# Mutations in a minibinder against neurotrimin

Target, neurotrimin from Clupeocephala (possibly a single domain): MLSPSDDSLSSDSEVLEIPFISRYRAGVYECTAANEIAVDTQTVELTVNYPPSVSDGRDVGVTLGQRGVLQCEADAVPEADFEWYRDDRRIFSDFDGIEIEDAGAFSKLTFFNVSEADYGNYTCVAINKLGSANTSIILYGKFQWLLVSVKSVWSLFTILRLGEVVRIFFP

Starting binder, 67 residues: MEPKTVDENEKLLIIARLLFFGGGKRYMQIIIIVINDDDDNDVDTRTSVYDSDNTLIKQIDKKYKIK

Predicted structure:
Amino acid sequence: MLSPSDDSLSSDSEVLEIPFISRYRAGVYECTAANEIAVDTQTVELTVNYPPSVSDGRDVGVTLGQRGVLQCEADAVPEADFEWYRDDRRIFSDFDGIEIEDAGAFSKLTFFNVSEADYGNYTCVAINKLGSANTSIILYGKFQWLLVSVKSVWSLFTILRLGEVVRIFFP
Amino acid sequence: MEPKTVDENEKLLIIARLLFFGGGKRYMQIIIIVINDDDDNDVDTRTSVYDSDNTLIKQIDKKYKIK
């Protein structure tokens, strides 16, 4: 009798057949063999390779001059290699204040001092020997809201709700 | 024991058998067969033999190509 330890998949014969193995069938299988005389049990560990799946990219808003971090995460076995692109050009860590940091299942693209030219659409590509996947992440401009206080007689107007929208016109 | 690695969507067979040799010694054989549909006839096998103390005494990995 063959049965996996973490799933309802099993066989009551000495043969277990899986026509299309999936990533969810990885794990430890307990194999039992029996005849008229004896019953023995042994375990088999199975690992399953699969191509990358990239999590939905989270767009990031950053004020000029601040630090910006784009993050890309992929589920893959073997673990994926990551590539970052802007306008079909591959991005590398360099001396311009850009750093790419890979750690297993994810990659970070860091801008230490975001400039206006850095704003845009970036592509993260995850690659292993079984395939590739990508996602789009936008670095966009962000500013801080200021509430405008309306005072008495020579500044008479009420803008509390509109202040969230009109702040831009009163620097 | 070294894990057996397969690629997703390959066909897998696991076979477990008891083996008996002269002198009353008992062994357990596990055969793992992986068939790759993309290359039609590529078959990857692992045969493992364990003694009655669950010690791995033999493991053979073979790759076959059939028509």

The site is made mostly of β-strands. The binder's first strand pairs backbone to backbone with target E45–N49, and its second with target E14–I21. In the loop between them, binder E8 forms a salt bridge with target R23. Further along, binder L18, R26, M28 and I30 lie against a patch that includes target C31–A34 and D40–V44.

All structures and outcomes here are computational, coming from prediction and not from an assay. Mutations are always in the binder, and each mutant is compared with the parent sequence, the best design up to that point.

## 1. D37N

D37N is predicted to stabilize the complex. In its binder loop, D37 only grazes target F20, whereas N37 rests against that ring and hydrogen-bonds to the backbone of target P19. An amide can donate a hydrogen bond where a carboxylate cannot, and it is easier to place beside a nonpolar ring, which may explain the gain. This mutant becomes the parent sequence.

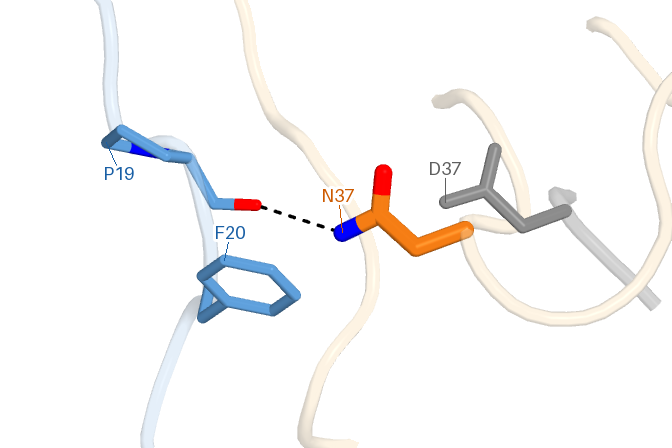
D37N beside target P19 and F20, with the old side chain in gray, the new one in orange and target residues in blue. In every panel, a dashed line is a polar contact in that particular model; the description keeps to bonds found in a majority of the models.

## 2. E10K

E10K leaves predicted stability about the same. Either residue, at the start of the binder's second strand, holds target I21 through a backbone hydrogen bond, so the side chain's charge seems to matter little. Binder E8 also picks up contact with target V48, but the parent sequence stays.

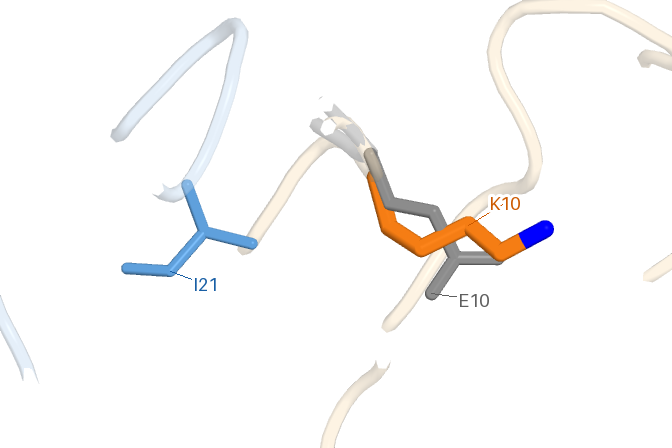
E10K and target I21.

## 3. V6L+A16N+Y50Q

For V6L+A16N+Y50Q, the prediction is a strongly destabilized complex, with no reliable placement of the binder. In the parent sequence, binder V6 sits against target I21 and V48 while pairing with T47 and N49. Binder A16 pairs with target E14, and binder Y50 leans on target Q42. Leucine may fit poorly where the compact valine sat, but any of the three mutations could be responsible. None is kept.

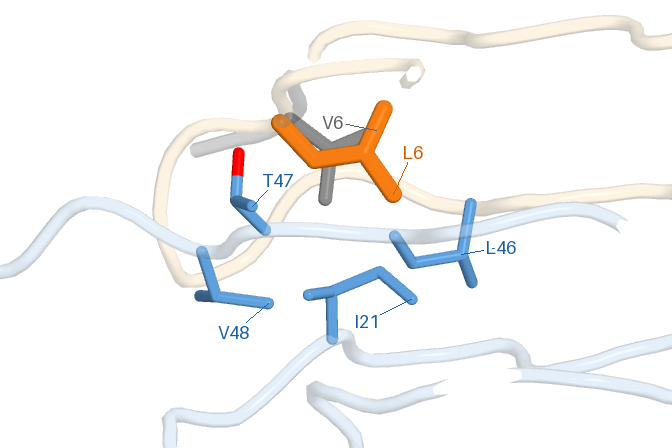
V6L among target I21, L46, T47 and V48.

## 4. E10A+M28F+V49I

E10A+M28F+V49I makes little difference to predicted stability and is not retained. Binder A10 keeps the backbone bond to target I21, and binder position 49 has no lasting target contact either way. On the third strand, F28 covers the same target patch as methionine and also reaches A33. Losses elsewhere, including the bond from binder N37 to target P19, may offset that broader coverage.

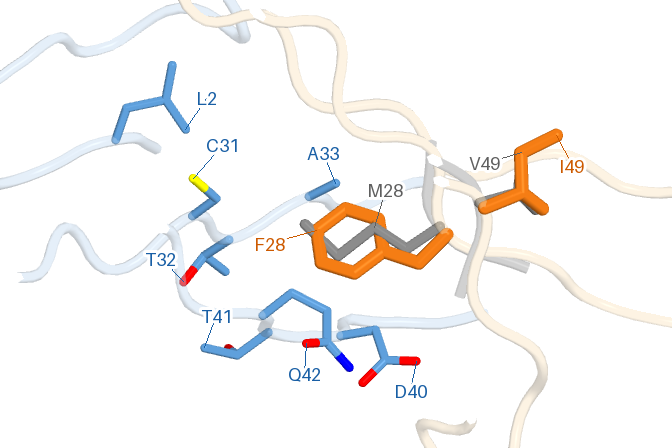
M28F and V49I, with target residues including C31–A33 and D40–Q42.

## 5. E2I

The complex is predicted to be stabilized by E2I. Binder E2 has no persistent contact, but I2 lies against target Q42 and V44 and forms backbone hydrogen bonds with T43 and E45, lengthening the first strand's pairing. Binder M1 gains contacts too, while P3, T5 and I30 lose some. An uncharged, nonpolar residue probably settles more readily beside target V44 and the acidic E45. The mutation is carried forward.

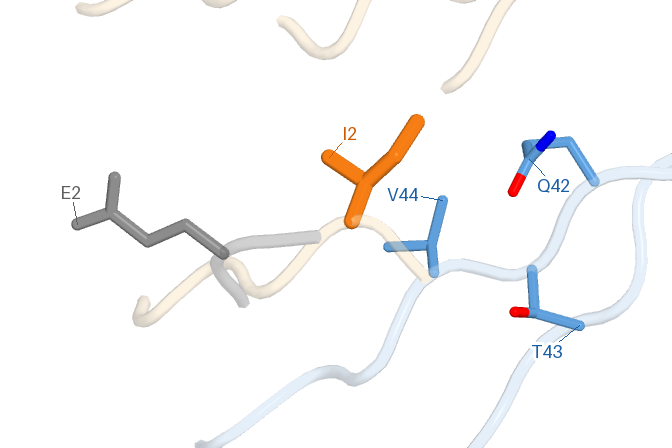
E2I near target Q42, T43 and V44, with the old binder laid onto the new pose.

## 6. K4Y

K4Y is predicted to destabilize the complex and is rejected. Lysine and tyrosine make the same first-strand backbone bonds to target E45 and T47, so the contacts do not explain the decline.

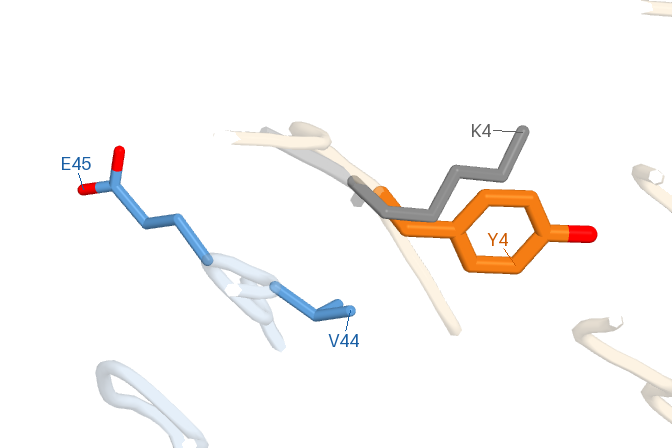
K4Y beside target V44 and E45.

## 7. Y50F

With Y50F, predicted stability hardly moves. Both rings lie against target Q42 from the binder's fourth strand, suggesting that the tyrosine hydroxyl adds little. The parent sequence is unchanged.

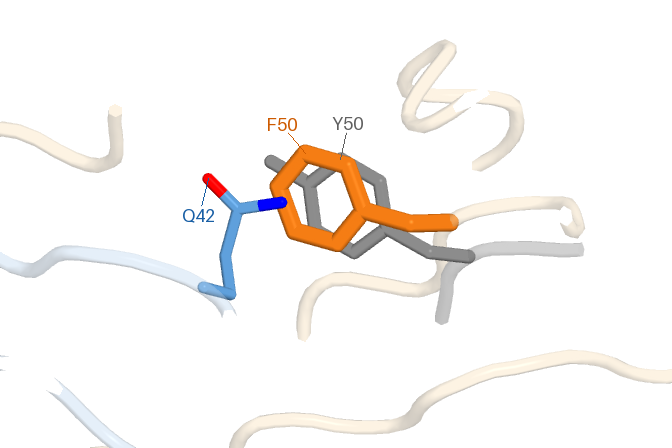
Y50F and target Q42.

## 8. K4Y+E10K+A16P

Together, K4Y+E10K+A16P are predicted to stabilize the complex, and all three enter the parent sequence. Binder positions 4 and 10 keep their backbone bonds. At binder position 16, proline has no amide hydrogen to donate, and alanine's backbone bond to target E14 gives way to ring packing against target C31 and T32. Elsewhere, binder E8 gains contact with target V48, while binder L12 and R26 lose some packing.

K4Y alone was unfavorable and E10K neutral on an earlier parent, so the proline is a plausible source of the gain. It is not tested alone, however, and the combination may matter.

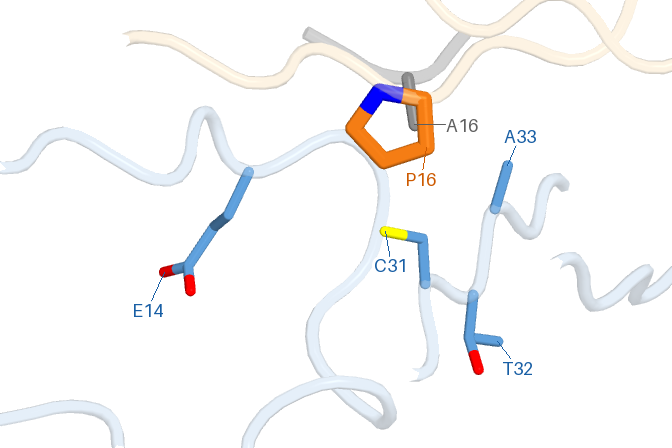
A16P among target E14, C31, T32 and A33.

## 9. E8Q+L12Y

E8Q+L12Y is predicted to destabilize the complex severely, leaving no dependable binding arrangement, and is discarded. In the parent sequence, binder E8 bonds to both the side chain and backbone of target R23, and binder L12 nestles against target I18 and L46. Glutamine cannot form the salt bridge, and tyrosine may be too bulky for the leucine's place. Their effects cannot be separated here.

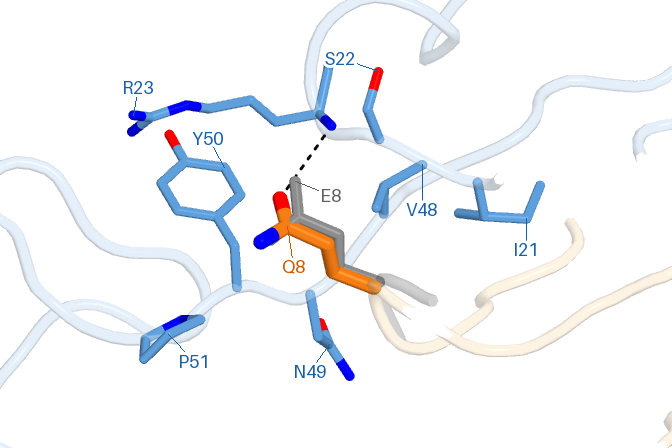
E8Q with target I21–R23 and V48–P51.

## 10. V6I+E8D

Predicted stability falls with V6I+E8D, so the parent sequence stands. Binder I6 reproduces the valine's contacts. Binder D8 still pairs with target N49 and touches target Y50, but loses S22, V48 and every interaction with R23. Aspartate keeps the charge yet is one methylene shorter, so insufficient reach is a likely explanation, although a cost from V6I cannot be excluded.

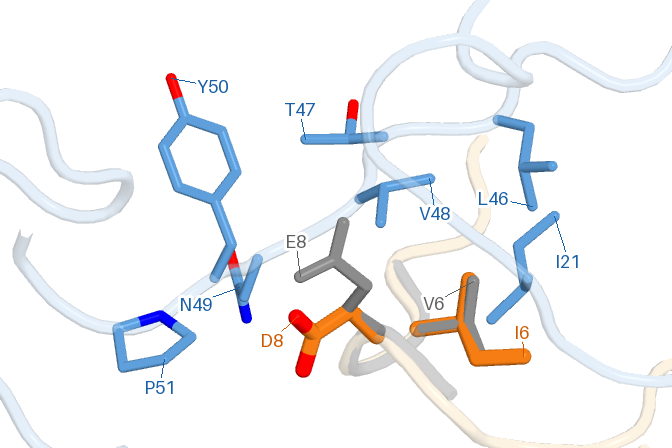
E8D and V6I with target I21 and L46–P51.

## 11. L12R+N54A

A large destabilization is predicted for L12R+N54A, and the binder has no trustworthy position on the target. Arginine brings a long, charged side chain to where leucine met the nonpolar target I18 and L46. Alanine, on the binder's fifth strand, cannot supply the hydrogen bond that N54 makes to target Q42 in the parent sequence. Either could contribute, and both are dropped.

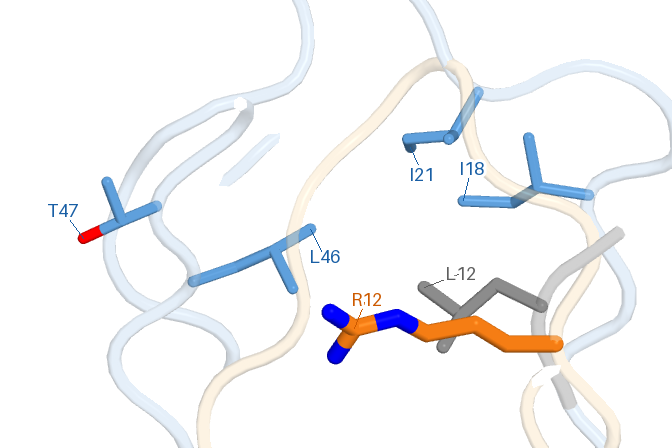
L12R near target I18, I21, L46 and T47, with the mutant laid onto the earlier design's pose.

## 12. I2M+L13I

I2M+L13I is predicted to stabilize the complex and becomes the parent sequence. Binder M2 retains the backbone bonds to target T43 and E45 but gives up the packing on V44. Binder I13 touches target E17 just as leucine did, and binder I30 regains contact with target C31. These small shifts do not clearly account for the gain. Isoleucine's preference for β-strands might help at position 13, but neither mutation is isolated.

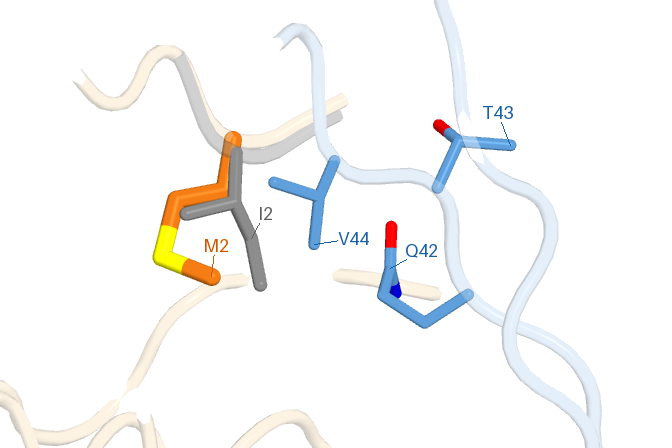
I2M beside target Q42, T43 and V44.

## 13. Y50F

On this parent sequence, Y50F has no appreciable effect on predicted stability. The binder's ring meets target Q42 with or without its hydroxyl, and tyrosine stays.

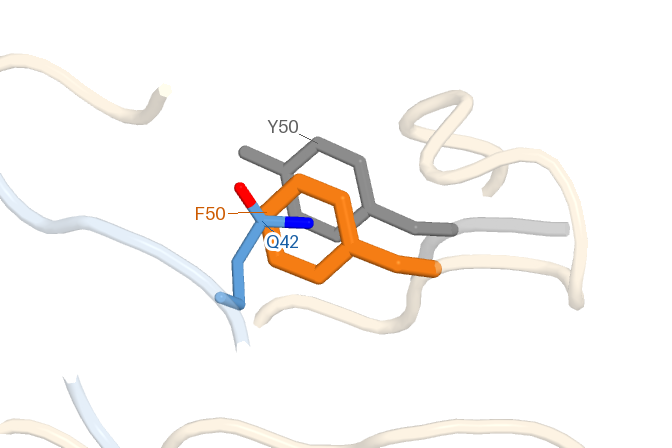
Y50F next to target Q42.

## 14. N41D+Y50F

The complex is predicted to be about as stable with N41D+Y50F as without. Binder position 41 lies in a loop with no sustained target contact as either amide or acid, and F50 preserves the contact with target Q42. Neither mutation is adopted.

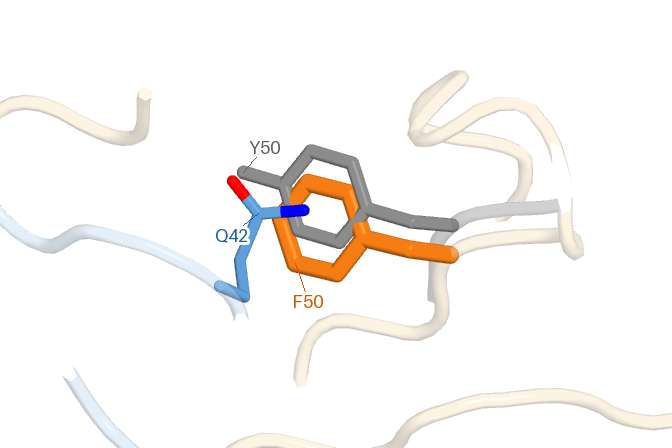
The Y50F mutation of this pair, with target Q42.

## 15. Y50F+I66L

Y50F+I66L comes out roughly level with the parent sequence in predicted stability and is set aside. Binder F50 again rests on target Q42, and position 66, near the binder's C-terminus, makes no regular contact as either isomer. Binder I30 loses its contact with target C31 at no evident cost.

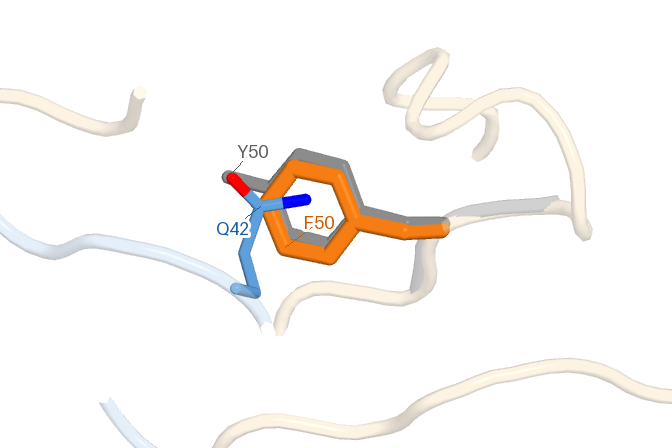
Y50F shown with target Q42.

## 16. R17K

Predicted stability is essentially unchanged by R17K, which is not kept. Both positively charged residues merely brush target A33 from the binder's second strand, so the exchange probably has little to disturb.

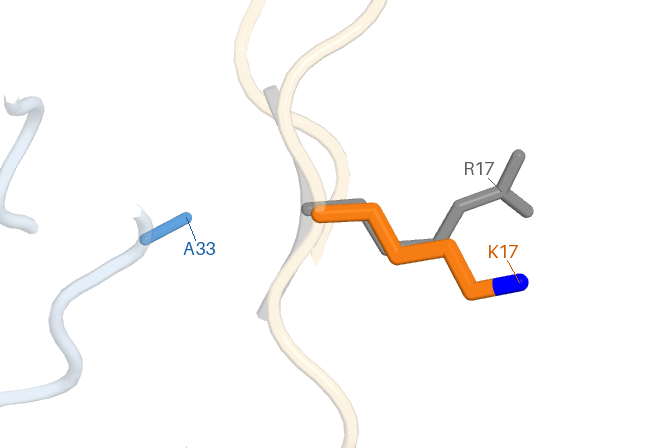
R17K near target A33.

## 17. Y4W+E8P+I13R

Y4W+E8P+I13R is predicted to destabilize the complex sharply and is rejected. Binder W4 keeps its backbone bonds, and binder R13 gains a salt bridge with target E17. Binder P8, however, only touches target N49, losing the backbone bond there and all of the glutamate's hold on R23. Binder M2 also comes unpaired from target T43 and E45. Proline lacks both the charge and the backbone donor, making it the likeliest cause, though the other two mutations may share the blame.

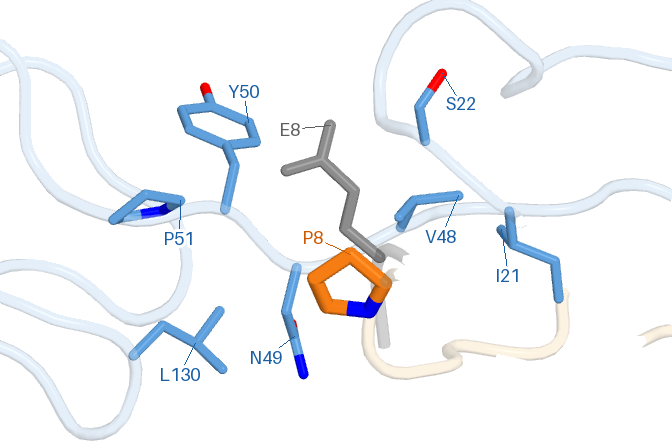
E8P with target I21, S22, V48–P51 and L130.

## 18. F20L

F20L is predicted to be close to neutral for the complex. At the far end of the binder's second strand, phenylalanine lies against target N35. Leucine instead touches target I37 and forms a backbone bond with target S8, while binder L18 loses contact with target D40. The exchanges appear to balance, and the parent sequence remains.

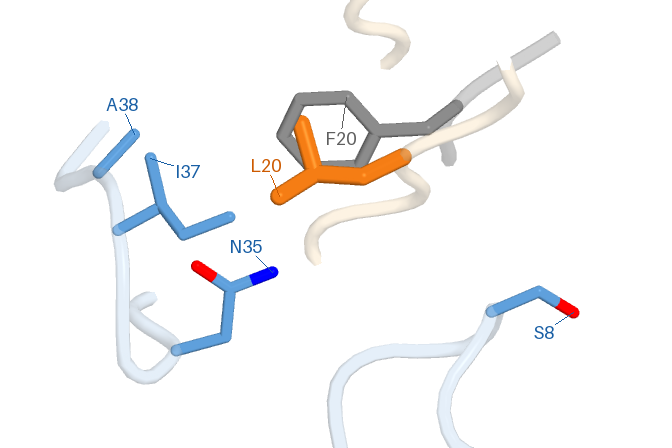
F20L with target S8, N35, I37 and A38.

## The resulting design

Mutant 12 is the best design overall: MMPYTVDENKKLIIIPRLLFFGGGKRYMQIIIIVINNDDDNDVDTRTSVYDSDNTLIKQIDKKYKIK

It differs from the start by E2M+K4Y+E10K+L13I+A16P+D37N. Its complex is predicted to be much more stable, and its interface is modelled with confidence.

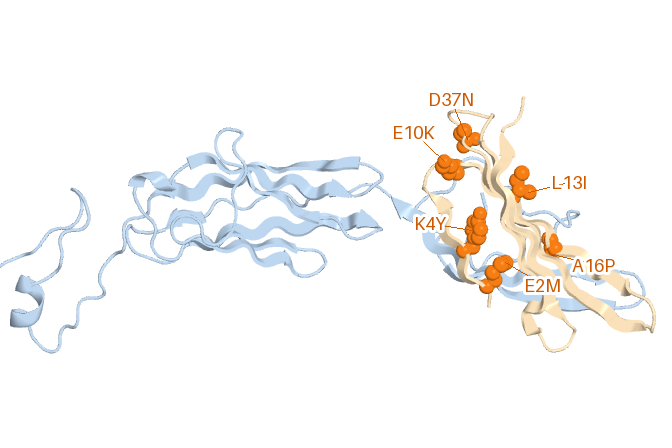
The whole final complex, with the target in pale blue, the binder in pale orange and side chains that differ from the start as orange spheres.

## What the target wants from a binder

The predictions favor two strands paired with the target's backbone: binder positions 2–8 along target T43–N49, and 9–14 along target L16–I21. An uncharged, nonpolar residue at binder position 2 supports the longer pairing. Position 10 accepts glutamate, lysine or alanine.

At the turn, the preferred residue is binder E8, whose acidic side chain is long enough to reach target R23. On either side, the predictions favor modest aliphatic residues: binder V6 against target I21, L46 and V48, and binder L12 by target I18 and L46. Every mutant altering one of these three positions fares worse, although each also carries other mutations.

Beyond this core, the predictions favor an amide at binder position 37, beside target P19 and F20. Binder P16 against target C31 and T32 is favored in the company of Y4 and K10. The best design also uses nonpolar L18, M28 and I30 over the neighboring target surface, R26 to pair with target D40, and N54 to bond with target Q42. Binder position 50 takes either tyrosine or phenylalanine, and the swaps tried at 17, 20, 41, 49 and 66 offer no clear benefit.

The changes to avoid, on these predictions, are shortening, neutralizing or putting proline at binder position 8, placing a bulky or charged residue at 12, enlarging 6, and introducing K4Y by itself.